# Fitting a minibinder to a HIT family hydrolase

This site asks one small protein to satisfy several kinds of chemistry at once. A helical patch mixes aliphatic side chains with opposite charges, while the neighbouring loops and strands present histidines, hydrophobic groups and exposed backbone. The target is a HIT family hydrolase from Parvibaculaceae, and the binder has 64 residues.

Target sequence: MTWVFWQLAEWRLPQIKAESIAKPSPFETMAEDVWVAQTANAFAIEVVKEKLAPVHLLVISKERYATILDVPPEVRGEMINFAVDLARTYGVADSGFRLTTNTNPQGAQTVYHVHIHVIGGRQMGWLG

Starting binder: GIIEYRGREFTFEEFKEYIRKQGINLSESFLEYVKELYEAEKDSQEEFEDYIDNALLDQMVVSQ

In silico complex, binder last:
Amino acid sequence: MTWVFWQLAEWRLPQIKAESIAKPSPFETMAEDVWVAQTANAFAIEVVKEKLAPVHLLVISKERYATILDVPPEVRGEMINFAVDLARTYGVADSGFRLTTNTNPQGAQTVYHVHIHVIGGRQMGWLG
Amino acid sequence: GIIEYRGREFTFEEFKEYIRKQGINLSESFLEYVKELYEAEKDSQEEFEDYIDNALLDQMVVSQ
């Protein structure tokens, strides 16, 4: 089971990535007027449709890095710090929040432009 | 085969069309990976649905 799933992901990854990056990133075509905040290398938007919780934000890198593995360490740190600051600003730091970033097929990544979800404002369920 | 998702049954082609009708444009190679995963991972319908829900989340948030 685990071996088969690992092989499937490994075999499919190059094609999934290539097909994904051949198209413009949906985050690159967003108007800046939807950005609720930004740092030097990242911006944030509010998820409005199909949000998972009363507070649901995305922290998105301004440069298109396909995955978190490709992000320079200092930018990665900047993005995490930014996500934490947003959790404070949106009032979920004490009650609790979840940071989630998906990576590659087994991690359920489908948008190959790195982004971090900030999810809070309700009781969170099981992780998967 | 048949994919079950959120209490509905689909052929794989119907499942791809169902996703497409939501405005979600997943890579064809990713959709084939999903099919192969479903056929190989028979043990937990809940885990499959959680995985799909996670995968669709990224796409749904870009339609804001």

Every structure here is computed, and every gain, loss or neutral result is an estimate rather than a measurement. Each round modifies the running best and is compared with it.

## The two contact helices

Round 1 combines p.Ala40Leu and p.Gln59Tyr, and the predicted effect is positive. Binder Leu40 packs against target Phe5, as alanine does. Tyr59 gives up glutamine's hydrogen bond to the target's Thr110 backbone but lies against both Thr110 and Val111. Broader packing may help, though neither change is isolated. Both enter the running best.

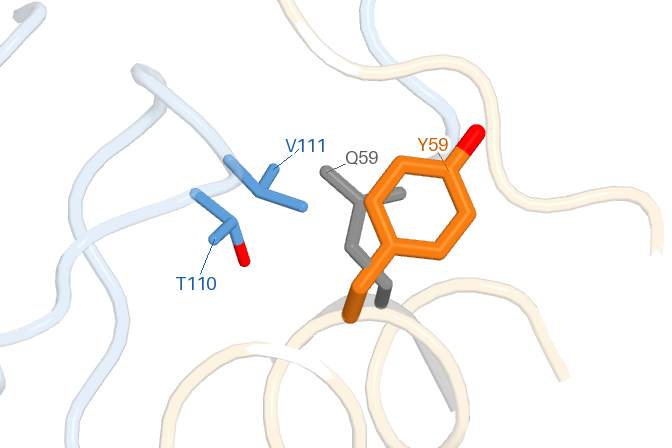
The change p.Gln59Tyr beside target Thr110 and Val111, with the old side chain gray, the new one orange and target residues blue. Throughout, dashed lines are the polar contacts of just the one model drawn; a bond that most other predictions lack is treated as absent in the text.

In round 2, p.Leu40Phe with p.Ala55Thr has a strongly negative predicted effect. The variant cannot be placed reliably. In the running best, Leu40 meets target Phe5 and the Ala55 backbone hydrogen-bonds to target Thr110; added bulk could disturb either site.

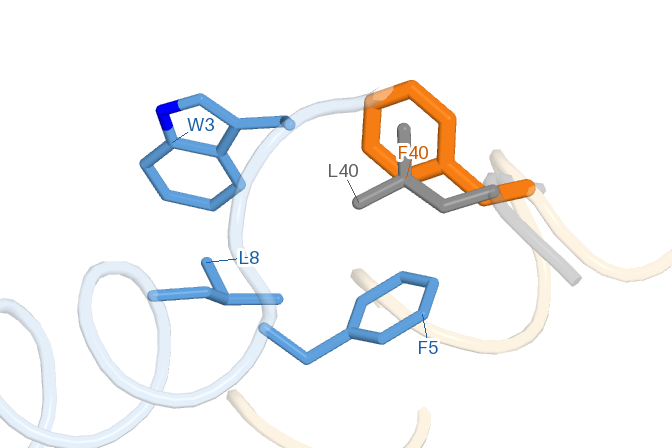
The change p.Leu40Phe, laid onto the earlier pose, near target Trp3, Phe5 and Leu8.

Round 3 pairs p.Glu41Tyr with p.Asp58Arg, for a large negative predicted effect. No dependable binding geometry emerges. Binder Glu41 only grazes target Phe5, whereas Asp58 hydrogen-bonds to target His115 and His117. Replacing that short carboxylate with a long cation is the likelier, but unproven, cause.

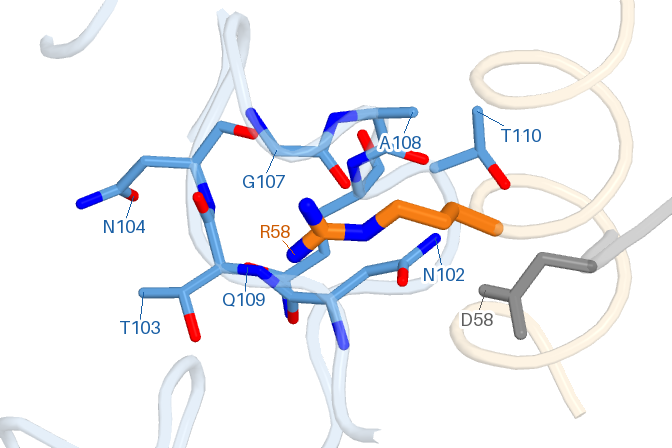
The change p.Asp58Arg, superposed on the earlier pose, near target Asn102, Gln109 and Thr110.

For p.Phe30Leu and p.Glu36Arg in round 4, the predicted effect is sharply negative, and the docking is uncertain. Binder Phe30 normally spans target Ile16 and Thr110, while Glu36 forms a salt bridge with target Arg12. The pair removes an aromatic ring and sets like charges together, and either could be costly.

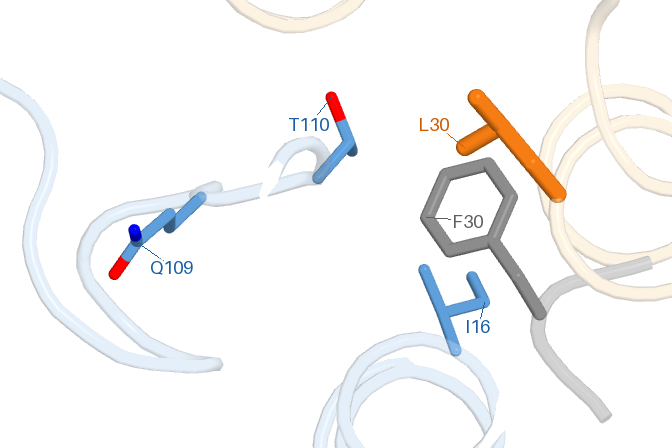
The change p.Phe30Leu with target Ile16, Gln109 and Thr110.

## Edges and inner contacts

Round 5 tries p.Ser27Tyr alone, with a negative predicted effect. The binder's serine touches target Ile16 and hydrogen-bonds to Glu19. Tyrosine instead rests against target Glu19, Ser20 and Lys23, packing that apparently fails to repay the lost bond.

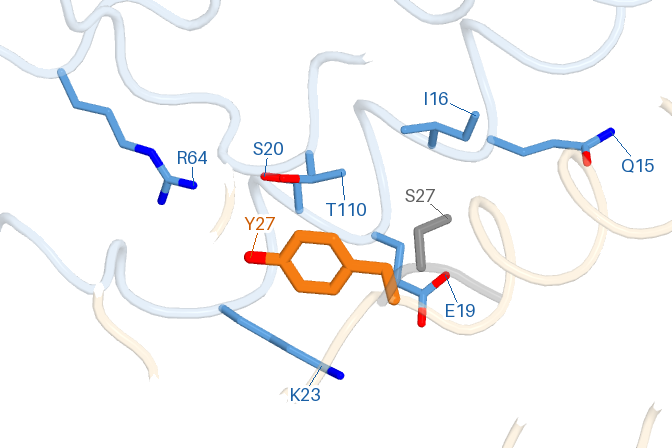
The change p.Ser27Tyr among target Ile16, Glu19, Ser20 and Lys23.

The predicted effect of p.Leu57Thr, in round 6, is positive. Leucine contacts target Glu50 and Leu52, and threonine keeps only Leu52. A smaller, more polar group may be more comfortable near the carboxylate. Thr57 joins the running best.

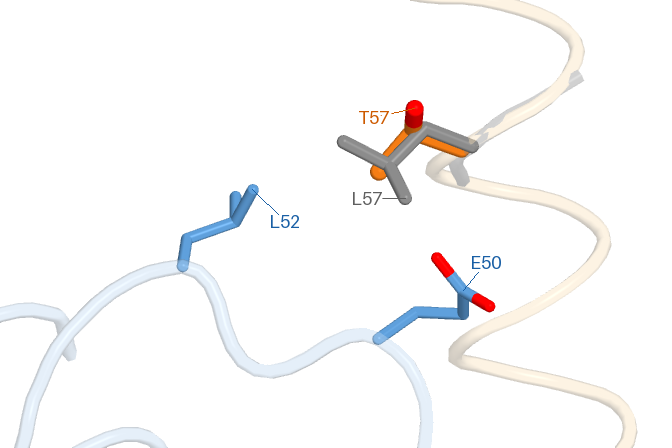
The change p.Leu57Thr beside target Glu50 and Leu52.

Round 7 brings p.Ser29Leu and p.Glu36Val, whose predicted effect is heavily negative. The model settles on no trustworthy arrangement. Leucine lacks the hydroxyl through which binder Ser29 bonds to target Glu19, and valine cannot replace the salt bridge to target Arg12. Their separate costs are unknown.

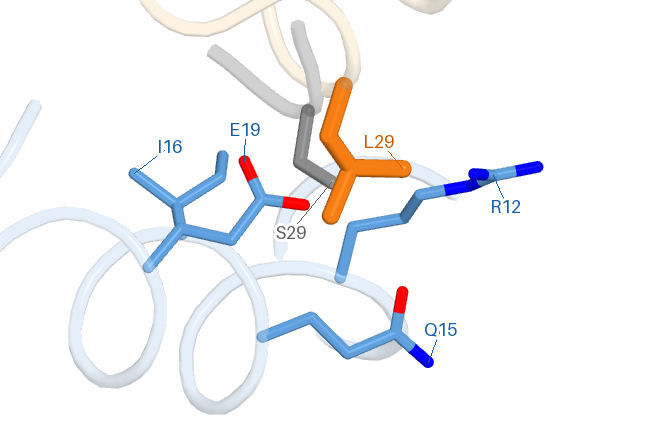
The change p.Ser29Leu near target Arg12, Gln15, Ile16 and Glu19.

In round 8, p.Phe30Ile alone has a strongly negative predicted effect. Isoleucine still reaches target Ile16 and Thr110, but binder Tyr51 loses its hydrogen bond to the target's Pro105 backbone, and Tyr59 leaves target Val111. New contacts elsewhere do not compensate. The ring's shape may help seat the surrounding interface.

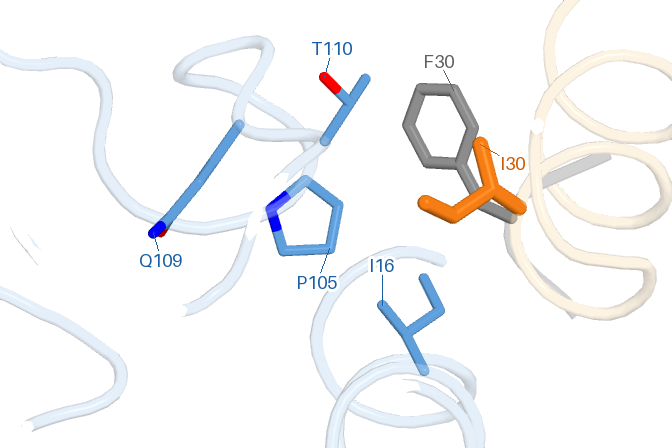
The change p.Phe30Ile with target Ile16, Pro105, Gln109 and Thr110.

Round 9 tests p.Val62Phe, and the predicted effect is severely negative, with no credible complex. Binder Val62 is already surrounded by target Pro26, Phe27, Val111 and His115, suggesting too little room for a ring.

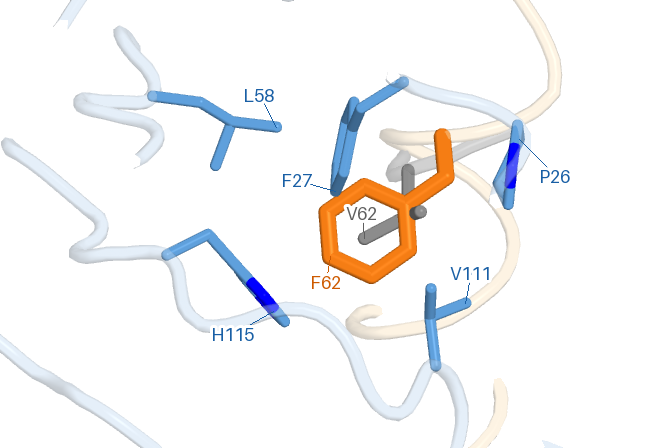
The change p.Val62Phe amid target Pro26, Phe27, Leu58, Val111 and His115.

With p.Leu40Ile in round 10, the predicted effect is essentially neutral. Leucine's packing on target Phe5 gives way to a glancing contact with target Leu8, so the Phe5 contact seems dispensable. The running best retains leucine.

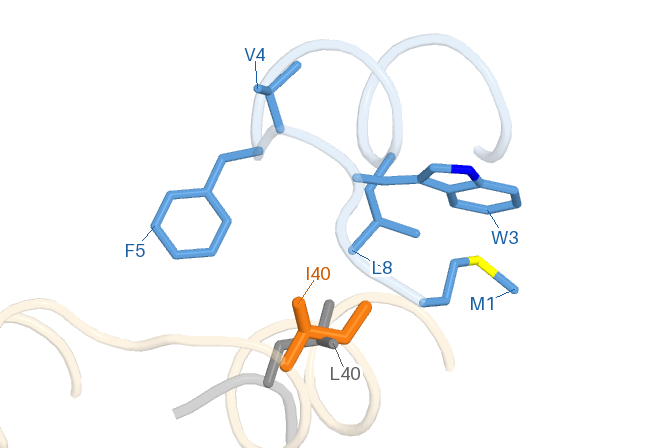
The change p.Leu40Ile near target Val4, Phe5 and Leu8.

Round 11 joins p.Ser29Arg to p.Tyr33Glu, giving a large negative predicted effect. The binder's position becomes unreliable. Its Ser29 normally bonds to target Glu19, and its Tyr33 covers target Leu8, Ala9, Arg12 and Pro105. Although the new charges look complementary to Glu19 and Arg12, they apparently cannot replace that close fit.

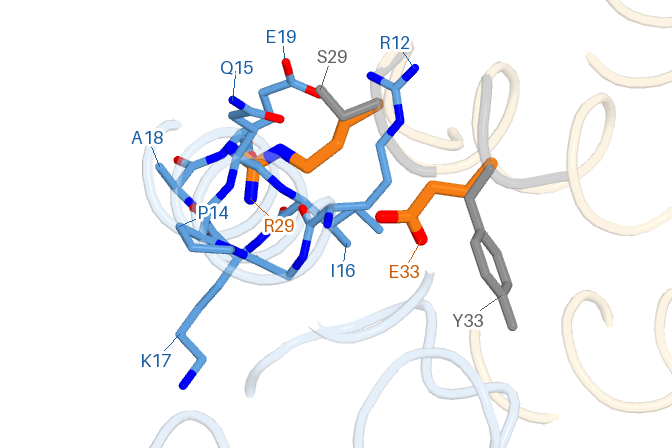
The changes p.Tyr33Glu and p.Ser29Arg, laid onto the earlier pose, along target Arg12 to Glu19.

Round 12 makes p.Val62Ala, and the predicted effect is positive. Alanine keeps target Phe27 and Val111 while releasing Pro26 and His115. Binder Tyr59 gains a backbone hydrogen bond to target Thr110, and Gln64 gains a bond to the target's Glu46 backbone. Less bulk plausibly lets this end settle better, consistent with the phenylalanine result. Ala62 is carried forward.

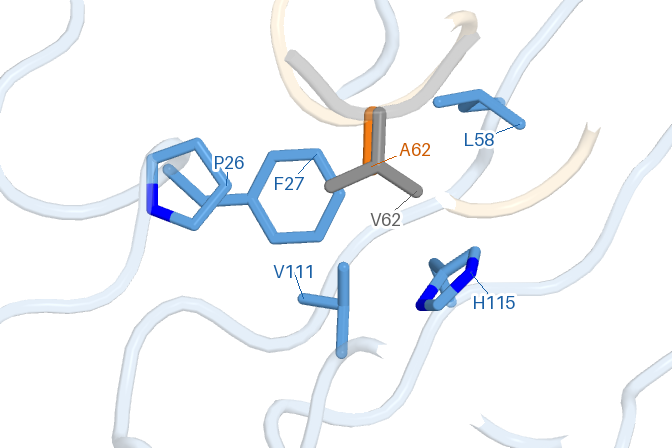
The change p.Val62Ala amid target Pro26, Phe27, Leu58, Val111 and His115.

## Around the target's Arg12

In round 13, p.Glu32Tyr and p.Glu36Asp together have a positive predicted effect. Binder Tyr32 packs against target Arg12, which the glutamate only brushes, while Asp36 preserves the salt bridge to Arg12 and the contact with target Leu8. Aromatic rings often pair well with arginine, but the credit cannot be divided. The running best takes both changes.

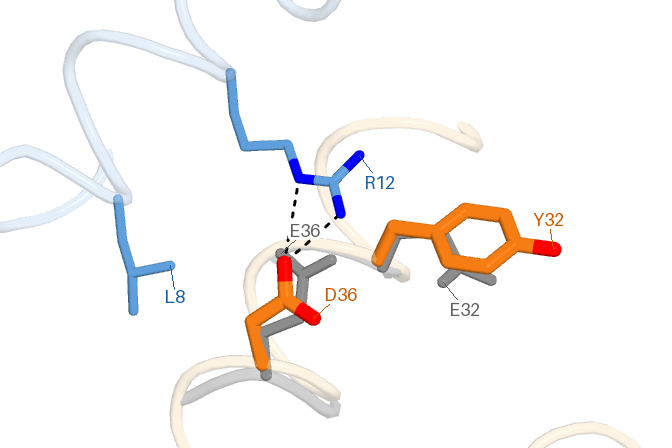
The changes p.Glu36Asp and p.Glu32Tyr beside target Leu8 and Arg12.

Round 14 combines p.Tyr32Glu with p.Glu41Tyr, and the predicted effect is strongly negative. Binder Glu32 still touches target Arg12, and neither residue at binder position 41 holds a steady contact. Binder Tyr33 trades target Pro105 for Ile16, which Ser27 releases. These modest shifts do not fully explain the loss.

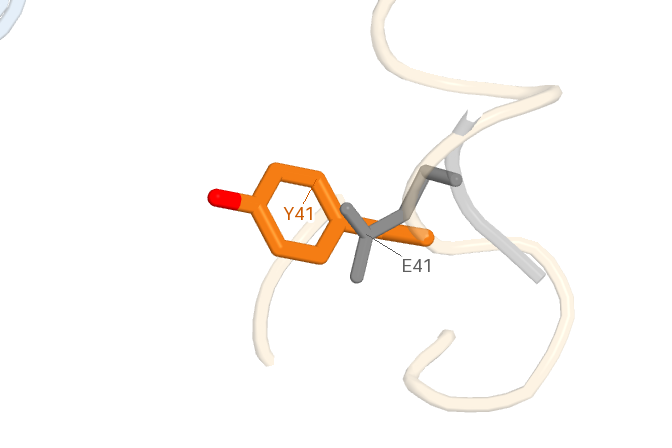
The change p.Glu41Tyr, with no target residue close enough to be drawn.

A large negative predicted effect follows p.Phe30Gln and p.Tyr32Glu in round 15. Binder Gln30 keeps target Ile16 and exchanges packing on Thr110 for a hydrogen bond to its backbone, while Glu32 scarcely reaches target Arg12. Binder Tyr51 loses its bond to target Pro105, as with Ile30. Polar contacts gained elsewhere seem poor compensation for the missing rings.

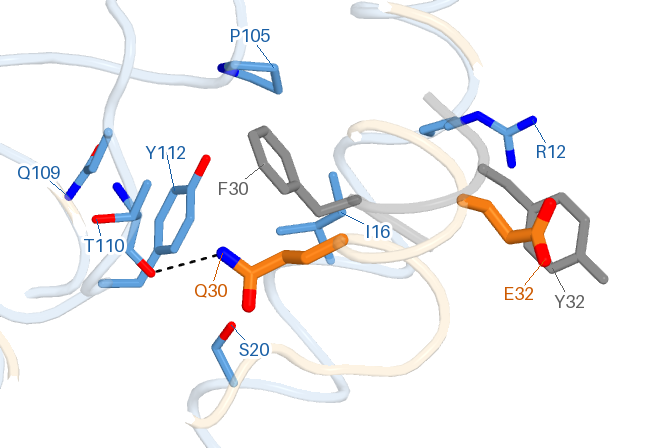
The changes p.Phe30Gln and p.Tyr32Glu near target Arg12, Ile16, Pro105 and Thr110.

Round 16 introduces p.Tyr32Lys and p.Tyr33Ser, with a steeply negative predicted effect. Binder Lys32 maintains contact with target Arg12 but brings a like charge. Ser33 merely skims the target helix and loses the tyrosine's packing on Leu8 and Pro105. Both repulsion and lost coverage may contribute.

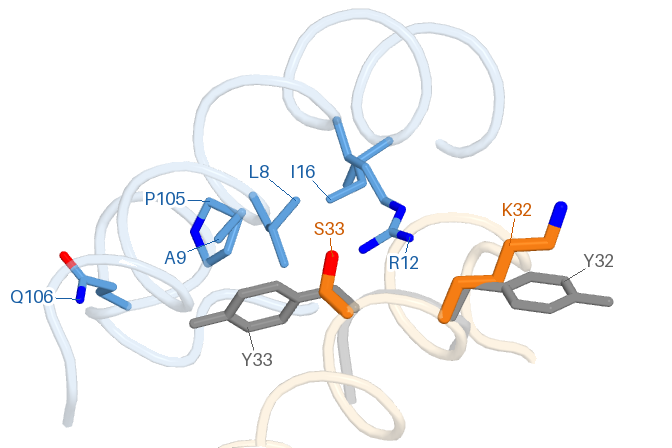
The changes p.Tyr33Ser and p.Tyr32Lys near target Leu8, Ala9, Arg12 and Pro105.

## The binder's C-terminal region

For round 17, p.Ala55Val with p.Gln64Trp, the predicted effect is strongly negative. Binder Val55 packs on target Ala108 and Thr110 without alanine's backbone bond to Thr110. Trp64 contacts target Met30, Ile45 and Val48, sacrificing glutamine's bonds to the backbone of Glu46, Val48 and Lys49. Binder Asp58 also shifts from target His117 toward the Thr110 loop. The new packing appears not to offset this disrupted hydrogen bonding.

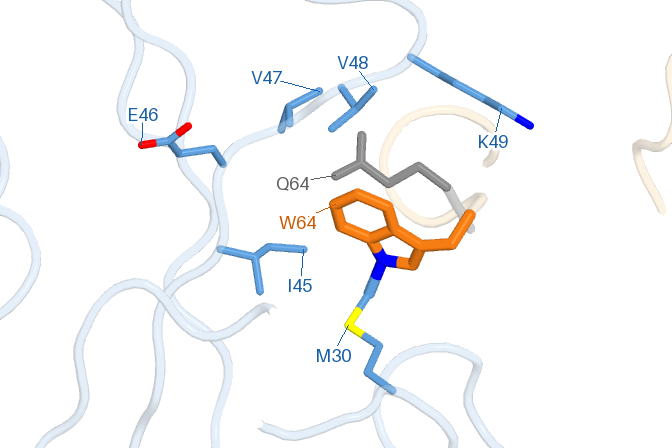
The change p.Gln64Trp beside target Met30 and Ile45 to Lys49.

Round 18 restores two starting residues through p.Tyr59Gln and p.Ala62Val, and the predicted effect is again strongly negative. Binder Gln59 still contacts target Thr110 and Val111, but Val62 loses alanine's contacts with Phe27 and Val111 and only grazes target Met30. Binder Gln64 also loses its bond to target Glu46. This fits the crowding inferred in round 12, although glutamine may share responsibility.

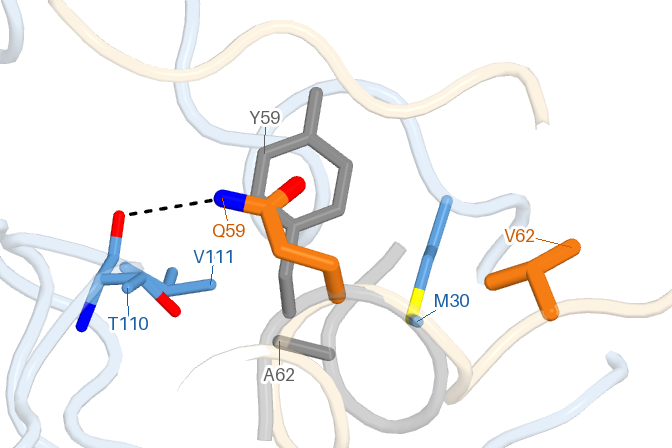
The changes p.Ala62Val and p.Tyr59Gln near target Met30, Thr110 and Val111, with the old binder laid onto the new pose.

## The assembled interface

The best design overall comes from round 13 and carries p.Glu32Tyr, p.Glu36Asp, p.Ala40Leu, p.Leu57Thr, p.Gln59Tyr and p.Val62Ala. It is predicted to be far better than the start, with a confidently modelled interface.

Final binder: GIIEYRGREFTFEEFKEYIRKQGINLSESFLYYVKDLYELEKDSQEEFEDYIDNALTDYMVASQ

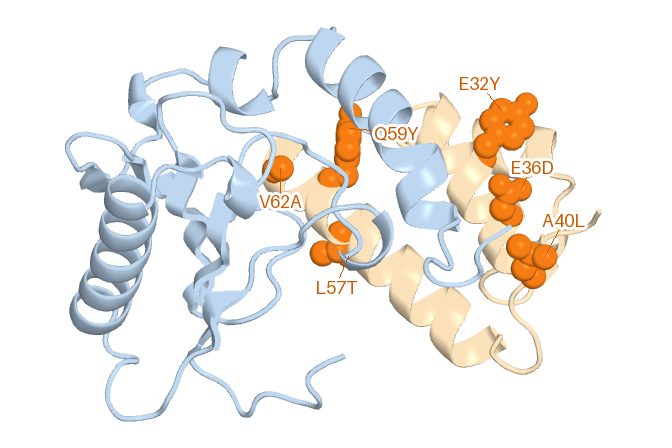
The final complex, with the target pale blue, the binder pale orange and side chains that differ from the start as orange spheres.

Along the target's helical patch, the predictions favor aromatic packing beside precise polar contacts. Binder Phe30 spans target Ile16 and Thr110, and its ring has the most direct support. Tyr33 covers target Leu8, Ala9, Arg12 and Pro105, while Tyr32 and an acid at position 36 attend Arg12. Serines at binder positions 27 and 29 supply hydrogen bonds to target Glu19. Position 40 accepts leucine or isoleucine.

Against the loops and strands, the predictions favor compact side chains at binder positions 57 and 62, threonine and alanine respectively. Evidence from paired changes also supports keeping Ala55 and Tyr59 against the target's Thr110 loop, Asp58 facing its histidines, and Gln64 bonding to its backbone around Val48.

The changes to avoid are added bulk at binder position 62, loss of the aromatic rings at 30, 32 and 33, and hydrophobic replacements for side chains that make hydrogen bonds to target Glu19 or the backbone around Val48.